Scientist: The target is ribosomal-protein-alanine N-acetyltransferase from an unclassified Candidatus Bathyarchaeota.

Target sequence: MEAYSNWGEASWEGVEMGIEIRPFKPEDLDEVYAIERRSFLWPWSKGVFIHFYRVTPHLFLVAIADGRIVGYVMGEMEEDGGVKVGHVINIAVHEAYRRRGIGSRLMGEMERIFRELGAEKVRLEVREGNEEAMAFYRHLGYRETGMLKRYYWGLTAVKMEKSLSDER

Starting nanobody, numbered sequentially: DVQLVESGGGLVQAGGSLGLSCAASGTISGIVTMGWYRQAPGKQREMVATSSSSGDTYYADSAKGRFTISRDNAKNTVYLQMNSLKPEDTAVYYCNYVSALGTDLRPEYWGQGTQVTVSS

The predicted pose of the binder on its target:
Amino acid sequence: MEAYSNWGEASWEGVEMGIEIRPFKPEDLDEVYAIERRSFLWPWSKGVFIHFYRVTPHLFLVAIADGRIVGYVMGEMEEDGGVKVGHVINIAVHEAYRRRGIGSRLMGEMERIFRELGAEKVRLEVREGNEEAMAFYRHLGYRETGMLKRYYWGLTAVKMEKSLSDER
Amino acid sequence: DVQLVESGGGLVQAGGSLGLSCAASGTISGIVTMGWYRQAPGKQREMVATSSSSGDTYYADSAKGRFTISRDNAKNTVYLQMNSLKPEDTAVYYCNYVSALGTDLRPEYWGQGTQVTVSS
Repeated sequence: MEAYSNWGEASWEGVEMGIEIRPFKPEDLDEVYAIERRSFLWPWSKGVFIHFYRVTPHLFLVAIADGRIVGYVMGEMEEDGGVKVGHVINIAVHEAYRRRGIGSRLMGEMERIFRELGAEKVRLEVREGNEEAMAFYRHLGYRETGMLKRYYWGLTAVKMEKSLSDER
Repeated sequence: DVQLVESGGGLVQAGGSLGLSCAASGTISGIVTMGWYRQAPGKQREMVATSSSSGDTYYADSAKGRFTISRDNAKNTVYLQMNSLKPEDTAVYYCNYVSALGTDLRPEYWGQGTQVTVSS
């Protein structure tokens, strides 16, 4: 499994049929964690997922296809200089279901919720060199707005943002 | 490697208080939570308190009303104030920082732990 390309990988090229998106429930945890563990080299622990369920359950969505969890997206609300900002902090799609538009559906629903909560933009970070994720986010209308340089390990993240006020 | 270093543990009588602190030895970008976990002998590690970058906090039922998590962003430090301590709070306490910056980095950083012992 190629762990570094799994996070944020998009299925933006197809039409997904029979996909349900709903808030995460604790009963989903094992399926969500199974996807997380296969998607990332250093996955979050189950405790992190429970934290976000407890504090911001409305910003934790799962995608269901064929009676199973096939993806999820997690976010949080922030303020930056008095402006409300949606922050996408995790997204993953089951390996067998990628490239079927599930990622786009998850991001679209999260952006809708951010807009309803008054966010004027959405931000996220992508590892420099993750061209698949950057292409996915550009397709969804995100643009690069800066870099987060890491002195530790030498890795750099690209900041990306999408204005919610301009999406009409 | 960025290291997390806990301090403030020790021996205290039941009903007493302790303040734990945790500092990162460097800058960690993309932090989404800072938190405290604990592990008693023979038990699984459990979440005690967490604070998200948005300011939201979560407390385990065993900690609510007695423990307070806080952070000092200028010092890159998270704190746990523990009041009304009980013998059941005896455990090794670990701090934990979680990052959103993908799988290329350690998504969680853990300290080595600090012992808290509450005598009856």

Colleague: All structures and changes in binding here are predictions, not measurements.

Scientist: What does arginine 106 to lysine do in the nanobody's CDR3? The arginine only grazes the target's Trp42.

Colleague: Computed binding goes up, making this the best design so far. Lys106 packs against the target's Phe40, Trp44 and Asn90, forms a salt bridge with Glu36, and hydrogen-bonds to Asn90 and the Trp44 backbone. Its slimmer tip probably suits this pocket of aromatic and polar groups.

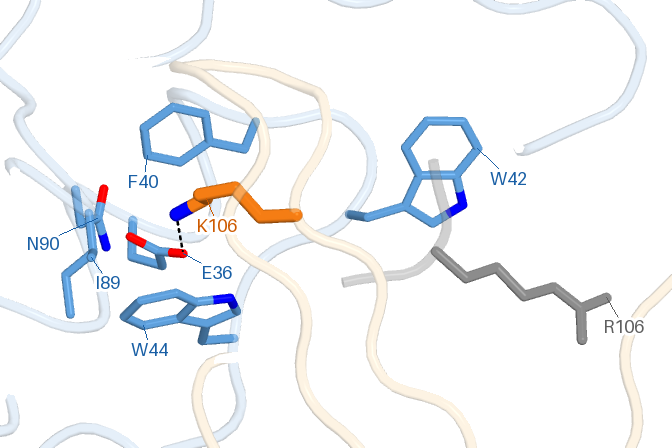
Arginine 106 to lysine near the target's Glu36, Phe40, Trp44 and Asn90, with the old binder overlaid on the new pose, the old side chain gray, the new one orange and target residues blue. The close-ups each come from a single predicted structure, whose polar contacts are dashed; a bond that most other predictions lack is treated as absent in the text.

Scientist: With Lys106 in place, what about threonine 27 to tyrosine and aspartate 104 to serine? Thr27, in CDR1, brushes the target's Tyr151. Asp104, in CDR3, lies against its Phe40 and Arg127, forming a salt bridge with the arginine.

Colleague: The variant is less likely to bind, by the model, so neither stays. Tyr27 finds no steady partner, and Ser104 hydrogen-bonds to the target's Asn130 instead. Losing the charge pair is a plausible cause, though the mutations aren't separated.

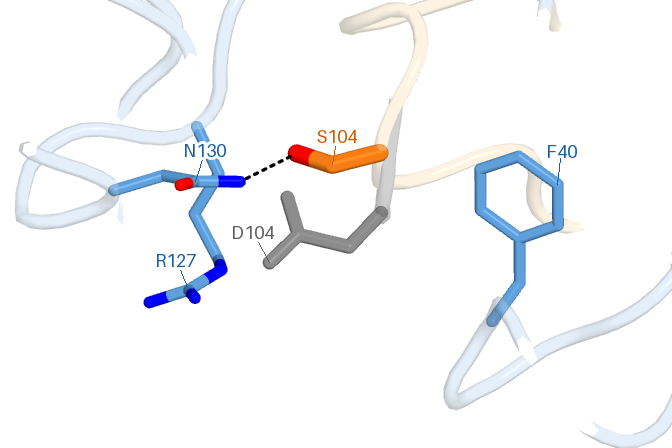
Aspartate 104 to serine, with the target's Phe40, Arg127 and Asn130.

Scientist: And aspartate 104 to lysine alone, at that same salt bridge?

Colleague: Computed binding drops sharply, and Asp104 stays. The model can no longer place the nanobody with confidence. A positive charge facing the target's Arg127 would presumably turn attraction into repulsion.

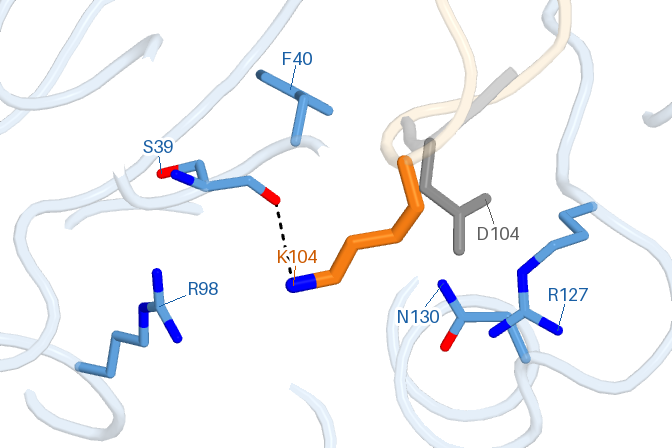
Aspartate 104 to lysine, with target residues including Phe40, Arg98 and Arg127.

Scientist: In CDR2, Ser53 hydrogen-bonds to the target's Glu76, while Ser54 just reaches Glu76 and Met77. What about serine 53 to threonine with serine 54 to aspartate?

Colleague: That scores below the best design so far and is set aside. Thr53 loses the hydrogen bond, and Asp54 only skims the target's Met77, although the nanobody's Ser52 gains a bond to the target's His51. An acid so near the target's Glu76 may be repelled, but either mutation could be responsible.

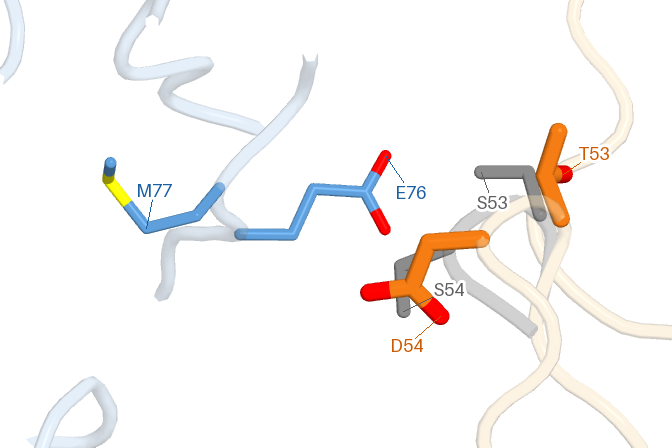
Serine 53 to threonine and serine 54 to aspartate, beside the target's Glu76 and Met77.

Scientist: How about threonine 33 to leucine with leucine 101 to glutamine? Thr33, in CDR1, rests on the target's His51 and Phe52. Leu101, in CDR3, now has only glancing contact with its Glu125, Leu148, Tyr151 and Ala157.

Colleague: The predicted effect is positive, and both join Lys106 in the best design so far. Leu33 keeps the old contacts and adds the target's Val48. Gln101 takes over the pocket Lys106 occupied, packing against the target's Phe40, Trp44 and Asn90 and hydrogen-bonding to Glu36 and the Trp42 backbone. Its own backbone pairs with that of Ile89.

Lys106 gives up its salt bridge, while the nanobody's Ser29 gains a backbone hydrogen bond to the target's Tyr151, as do Ser53 and Ser54 to Glu76. An amide can both donate and accept hydrogen bonds, which probably suits the pocket, but the credit belongs to the pair.

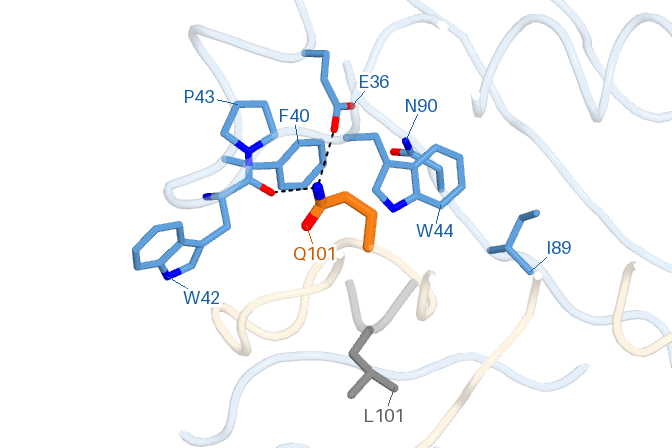
Leucine 101 to glutamine, with the old binder overlaid on the new pose, near the target's Glu36, Phe40, Trp42, Trp44 and Asn90.

Scientist: Next door, Ala100 sits against the target's Ile89. What does alanine 100 to leucine give?

Colleague: Computed binding is about level, so alanine remains. Leu100 touches the same isoleucine. Other CDR3 residues gain polar contacts, including the salt bridge from Lys106 to the target's Glu36, but those new backbone bonds from the nanobody's serines disappear. The gains and losses may cancel.

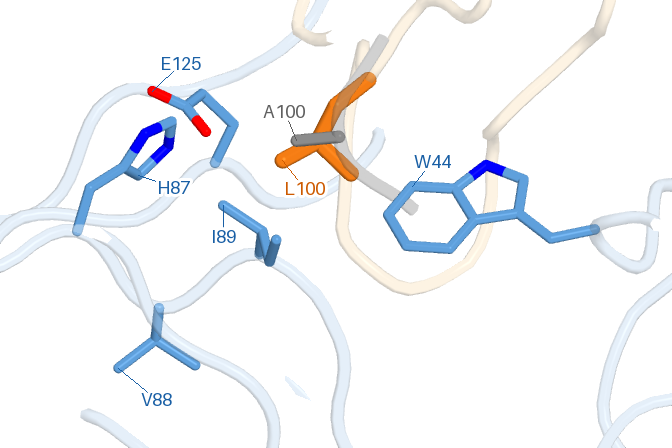
Alanine 100 to leucine, with the target's Trp44, His87, Ile89 and Glu125.

Scientist: And threonine 27 to serine with serine 99 to methionine? Thr27 lightly touches the target's Tyr151, and the backbone of Ser99, in CDR3, hydrogen-bonds to its Trp44.

Colleague: The predicted effect is neutral, and neither is kept. Ser27 has no lasting contact. Met99 retains the backbone bond, which needs no particular side chain, and reaches the target's Arg150, as do the nanobody's Leu105 and Lys106. Those extra contacts bring no evident benefit.

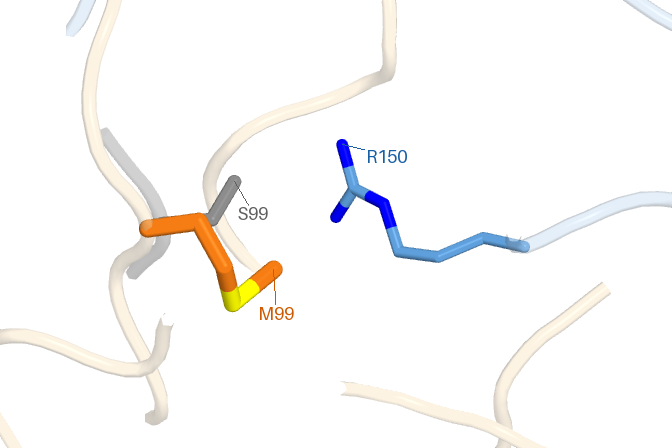
Serine 99 to methionine, beside the target's Arg150.

Scientist: What about serine 54 to histidine with glutamate 108 to isoleucine? Ser54 now bonds to the target's Glu76 through both backbone and side chain. Glu108, in CDR3, hydrogen-bonds to the side chain and backbone of the target's Ser45.

Colleague: Computed binding goes down, so both are dropped. His54 only grazes the target's Glu76 and Met77. Ile108 lies against its Trp44, but a hydrocarbon side chain cannot replace the bonds to Ser45. Polar contacts vanish at both sites, and either loss could matter.

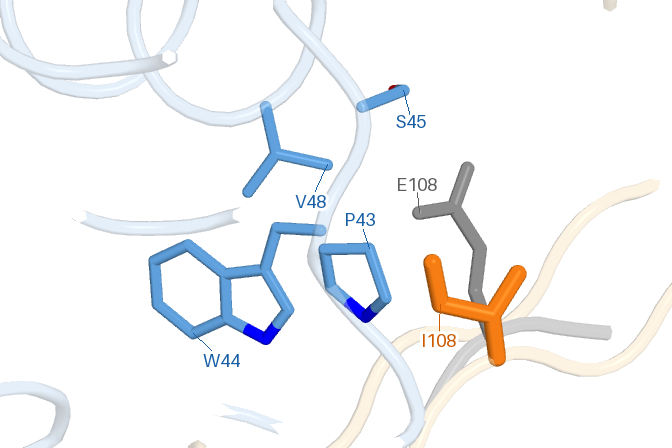
Glutamate 108 to isoleucine, near the target's Trp44, Ser45 and Val48.

Scientist: Then leucine 33 to alanine with leucine 105 to valine? Leu33 covers the target's Val48, His51 and Phe52, and Leu105, in CDR3, touches its Tyr151 and Leu155.

Colleague: It scores about the same as the best design so far, which stands. Ala33 keeps only the target's Phe52, and Val105 only Tyr151. Neither leucine seems essential, which hints that Gln101 mattered more in the earlier pair.

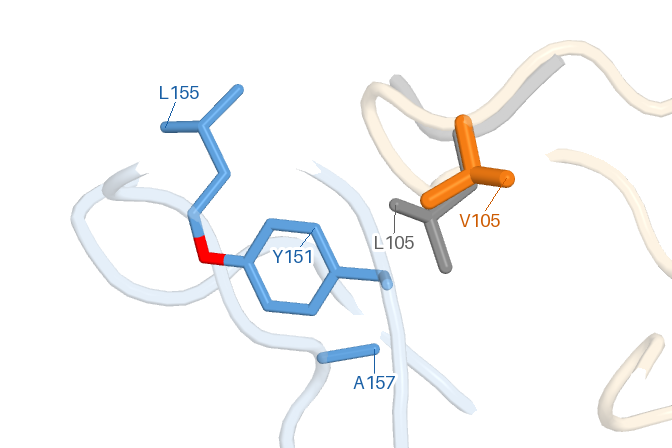
Leucine 105 to valine, with the target's Tyr151, Leu155 and Ala157.

Scientist: What of threonine 27 to methionine with glycine 102 to glutamine? Thr27 is barely in reach of the target's Tyr151, while Gly102, in CDR3, pairs backbone to backbone with its Arg127.

Colleague: By the model, binding is about as likely as before, so neither carries forward. Met27 makes no stable contact. Gln102 loses the backbone pairing but packs against the target's Glu125, which the nanobody's Thr103 leaves. That may be an even trade.

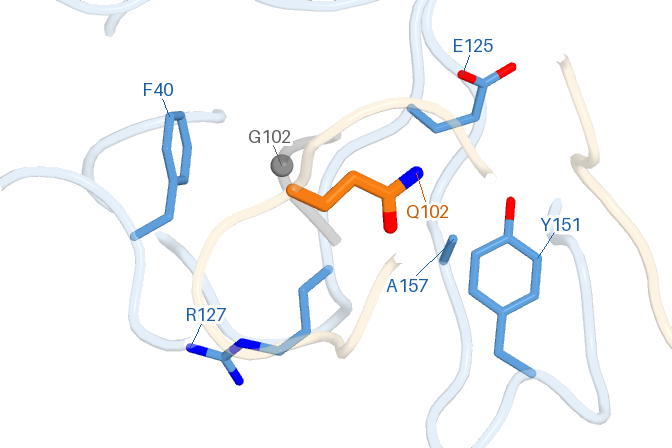
Glycine 102 to glutamine, near the target's Glu125, Arg127 and Tyr151.

Scientist: In CDR2 again, how do serine 53 to tyrosine and threonine 57 to arginine fare? Ser53 hydrogen-bonds to the target's Glu76 and Glu78, and Thr57 brushes its Val55.

Colleague: Computed binding hardly moves, and the originals stay. Tyr53 keeps a backbone bond to the target's Glu76 and packs against Glu78, while Arg57 remains peripheral. Position 53 can evidently take a large ring, perhaps because its backbone still holds on.

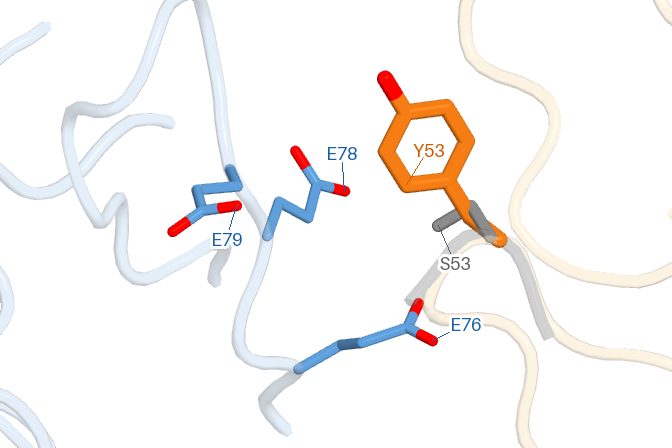
Serine 53 to tyrosine, beside the target's Glu76, Glu78 and Glu79.

Scientist: And leucine 33 to isoleucine with glutamate 108 to aspartate? The leucine meets the target's Val48, His51 and Phe52, and the glutamate bonds to its Ser45.

Colleague: The predicted effect is negative, so the pair is discarded. Ile33 touches the same residues, but Asp108 loses steady contact with the target. Aspartate keeps the charge yet is one carbon shorter, so I suspect reach matters, although no variant changes position 108 alone.

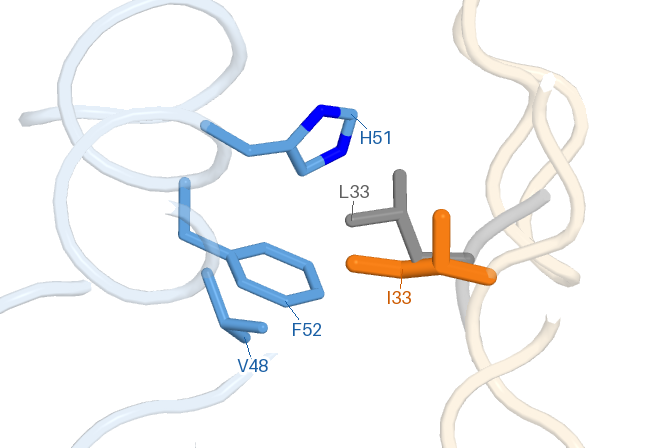
Leucine 33 to isoleucine, against the target's Val48, His51 and Phe52.

Scientist: Tyr58, in CDR2, packs against the target's Arg54 and hydrogen-bonds to it. What happens with tyrosine 58 to asparagine?

Colleague: The variant scores roughly level and isn't adopted. Asn58 makes both kinds of contact with that arginine, so the aromatic ring appears dispensable.

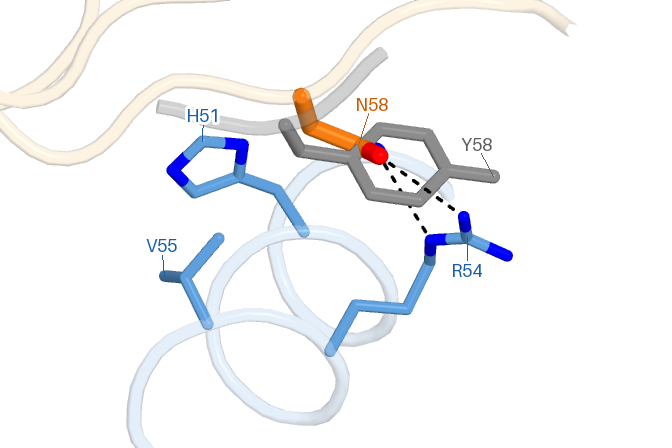
Tyrosine 58 to asparagine, with the target's His51, Arg54 and Val55.

Scientist: What about tyrosine 58 to arginine, at that same contact, plus serine 29 to arginine? Ser29, in CDR1, touches the target's Leu148 and Tyr151, with a backbone bond to the tyrosine.

Colleague: There is no clear change in computed binding, and neither is retained. Arg29 keeps only the target's Leu148. Arg58 packs against its His51 and Arg54, bringing like charges close together. The contacts don't explain why that is tolerated.

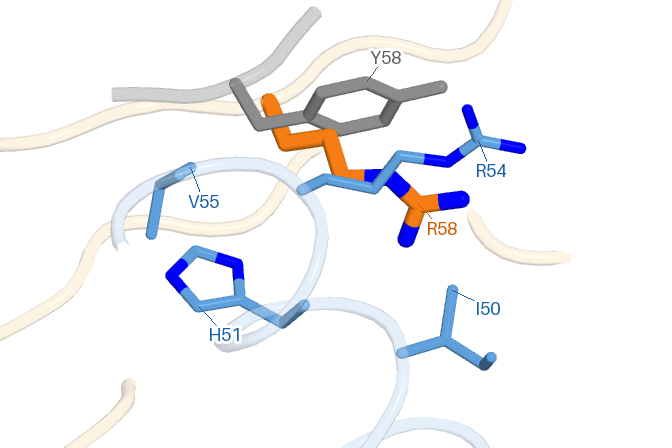
Tyrosine 58 to arginine, near the target's His51, Arg54 and Val55.

Scientist: And leucine 105 to proline, where the leucine rests on the target's Tyr151 and Leu155?

Colleague: The predicted effect is negligible, so leucine stays. Pro105 keeps the target's Leu155 and exchanges Tyr151 for Trp153, while the nanobody's Ser53 and Ser54 lose their backbone bonds to the target's Glu76. As with valine, a different nonpolar shape seems acceptable.

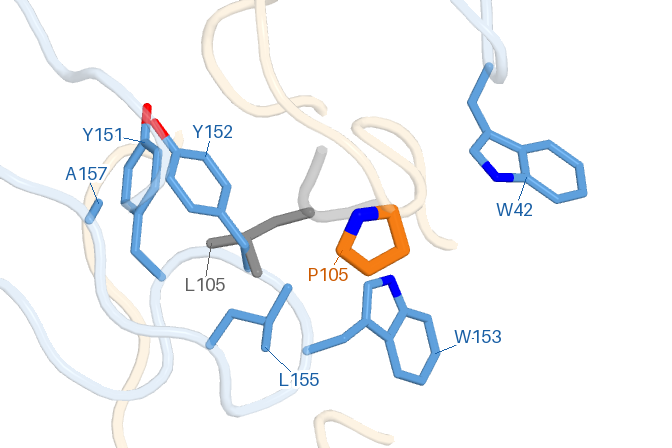
Leucine 105 to proline, with target residues including Tyr151, Trp153 and Leu155.

Scientist: How about valine 32 to isoleucine with proline 107 to threonine? Val32, in CDR1, packs against the target's Phe52 and Ile89, and Pro107, in CDR3, against its Trp42 and Trp44.

Colleague: This variant scores above the best design so far, and both are kept. Ile32 holds its contacts and extends to the target's Trp44. Thr107 still meets both tryptophans and adds a hydrogen bond to the Trp42 backbone. Fuller hydrophobic packing and the new bond could each help, but their shares are unknown.

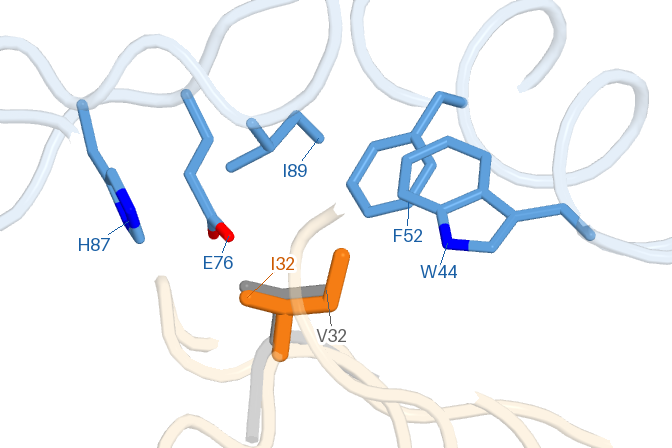
Valine 32 to isoleucine, among the target's Trp44, Phe52 and Ile89.

Scientist: Which design is best overall?

Colleague: That one, carrying Ile32, Leu33, Gln101, Lys106 and Thr107. It is far more likely to bind than the starting nanobody, by the model, and its predicted interface is confident.

Final sequence: DVQLVESGGGLVQAGGSLGLSCAASGTISGIILMGWYRQAPGKQREMVATSSSSGDTYYADSAKGRFTISRDNAKNTVYLQMNSLKPEDTAVYYCNYVSAQGTDLKTEYWGQGTQVTVSS

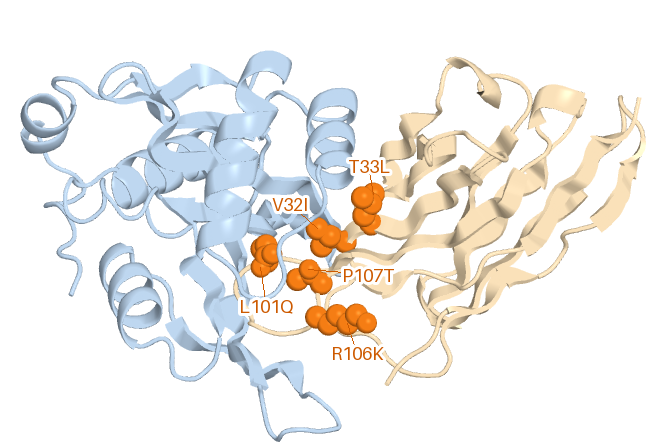
The final complex, with the target pale blue, the nanobody pale orange and side chains that differ from the start as orange spheres.

Scientist: So what does this target want from a binder?

Colleague: The predictions favor a hydrogen-bonding side chain in the pocket formed by the target's Glu36, Phe40, Trp44 and Asn90, supplied first by Lys106 and then by Gln101. They favor an acid at nanobody position 104 facing the target's Arg127 and, less certainly, a glutamate at 108 long enough to reach its Ser45.

Around the target's Trp44, Val48, Phe52 and Ile89, the best design places hydrophobic side chains at 32, 33, 98 and 100. Thr107 combines packing with a bond to the target's Trp42, and Ser53 and Ser54 bond to its Glu76. Nanobody positions 58 and 105 look permissive, and 27 offers little contact.

Above all, the predictions argue against a positive charge at 104. They also caution against shortening or removing the acid at 108, or putting an acidic or bulky residue at 54, though that evidence comes only from paired mutations.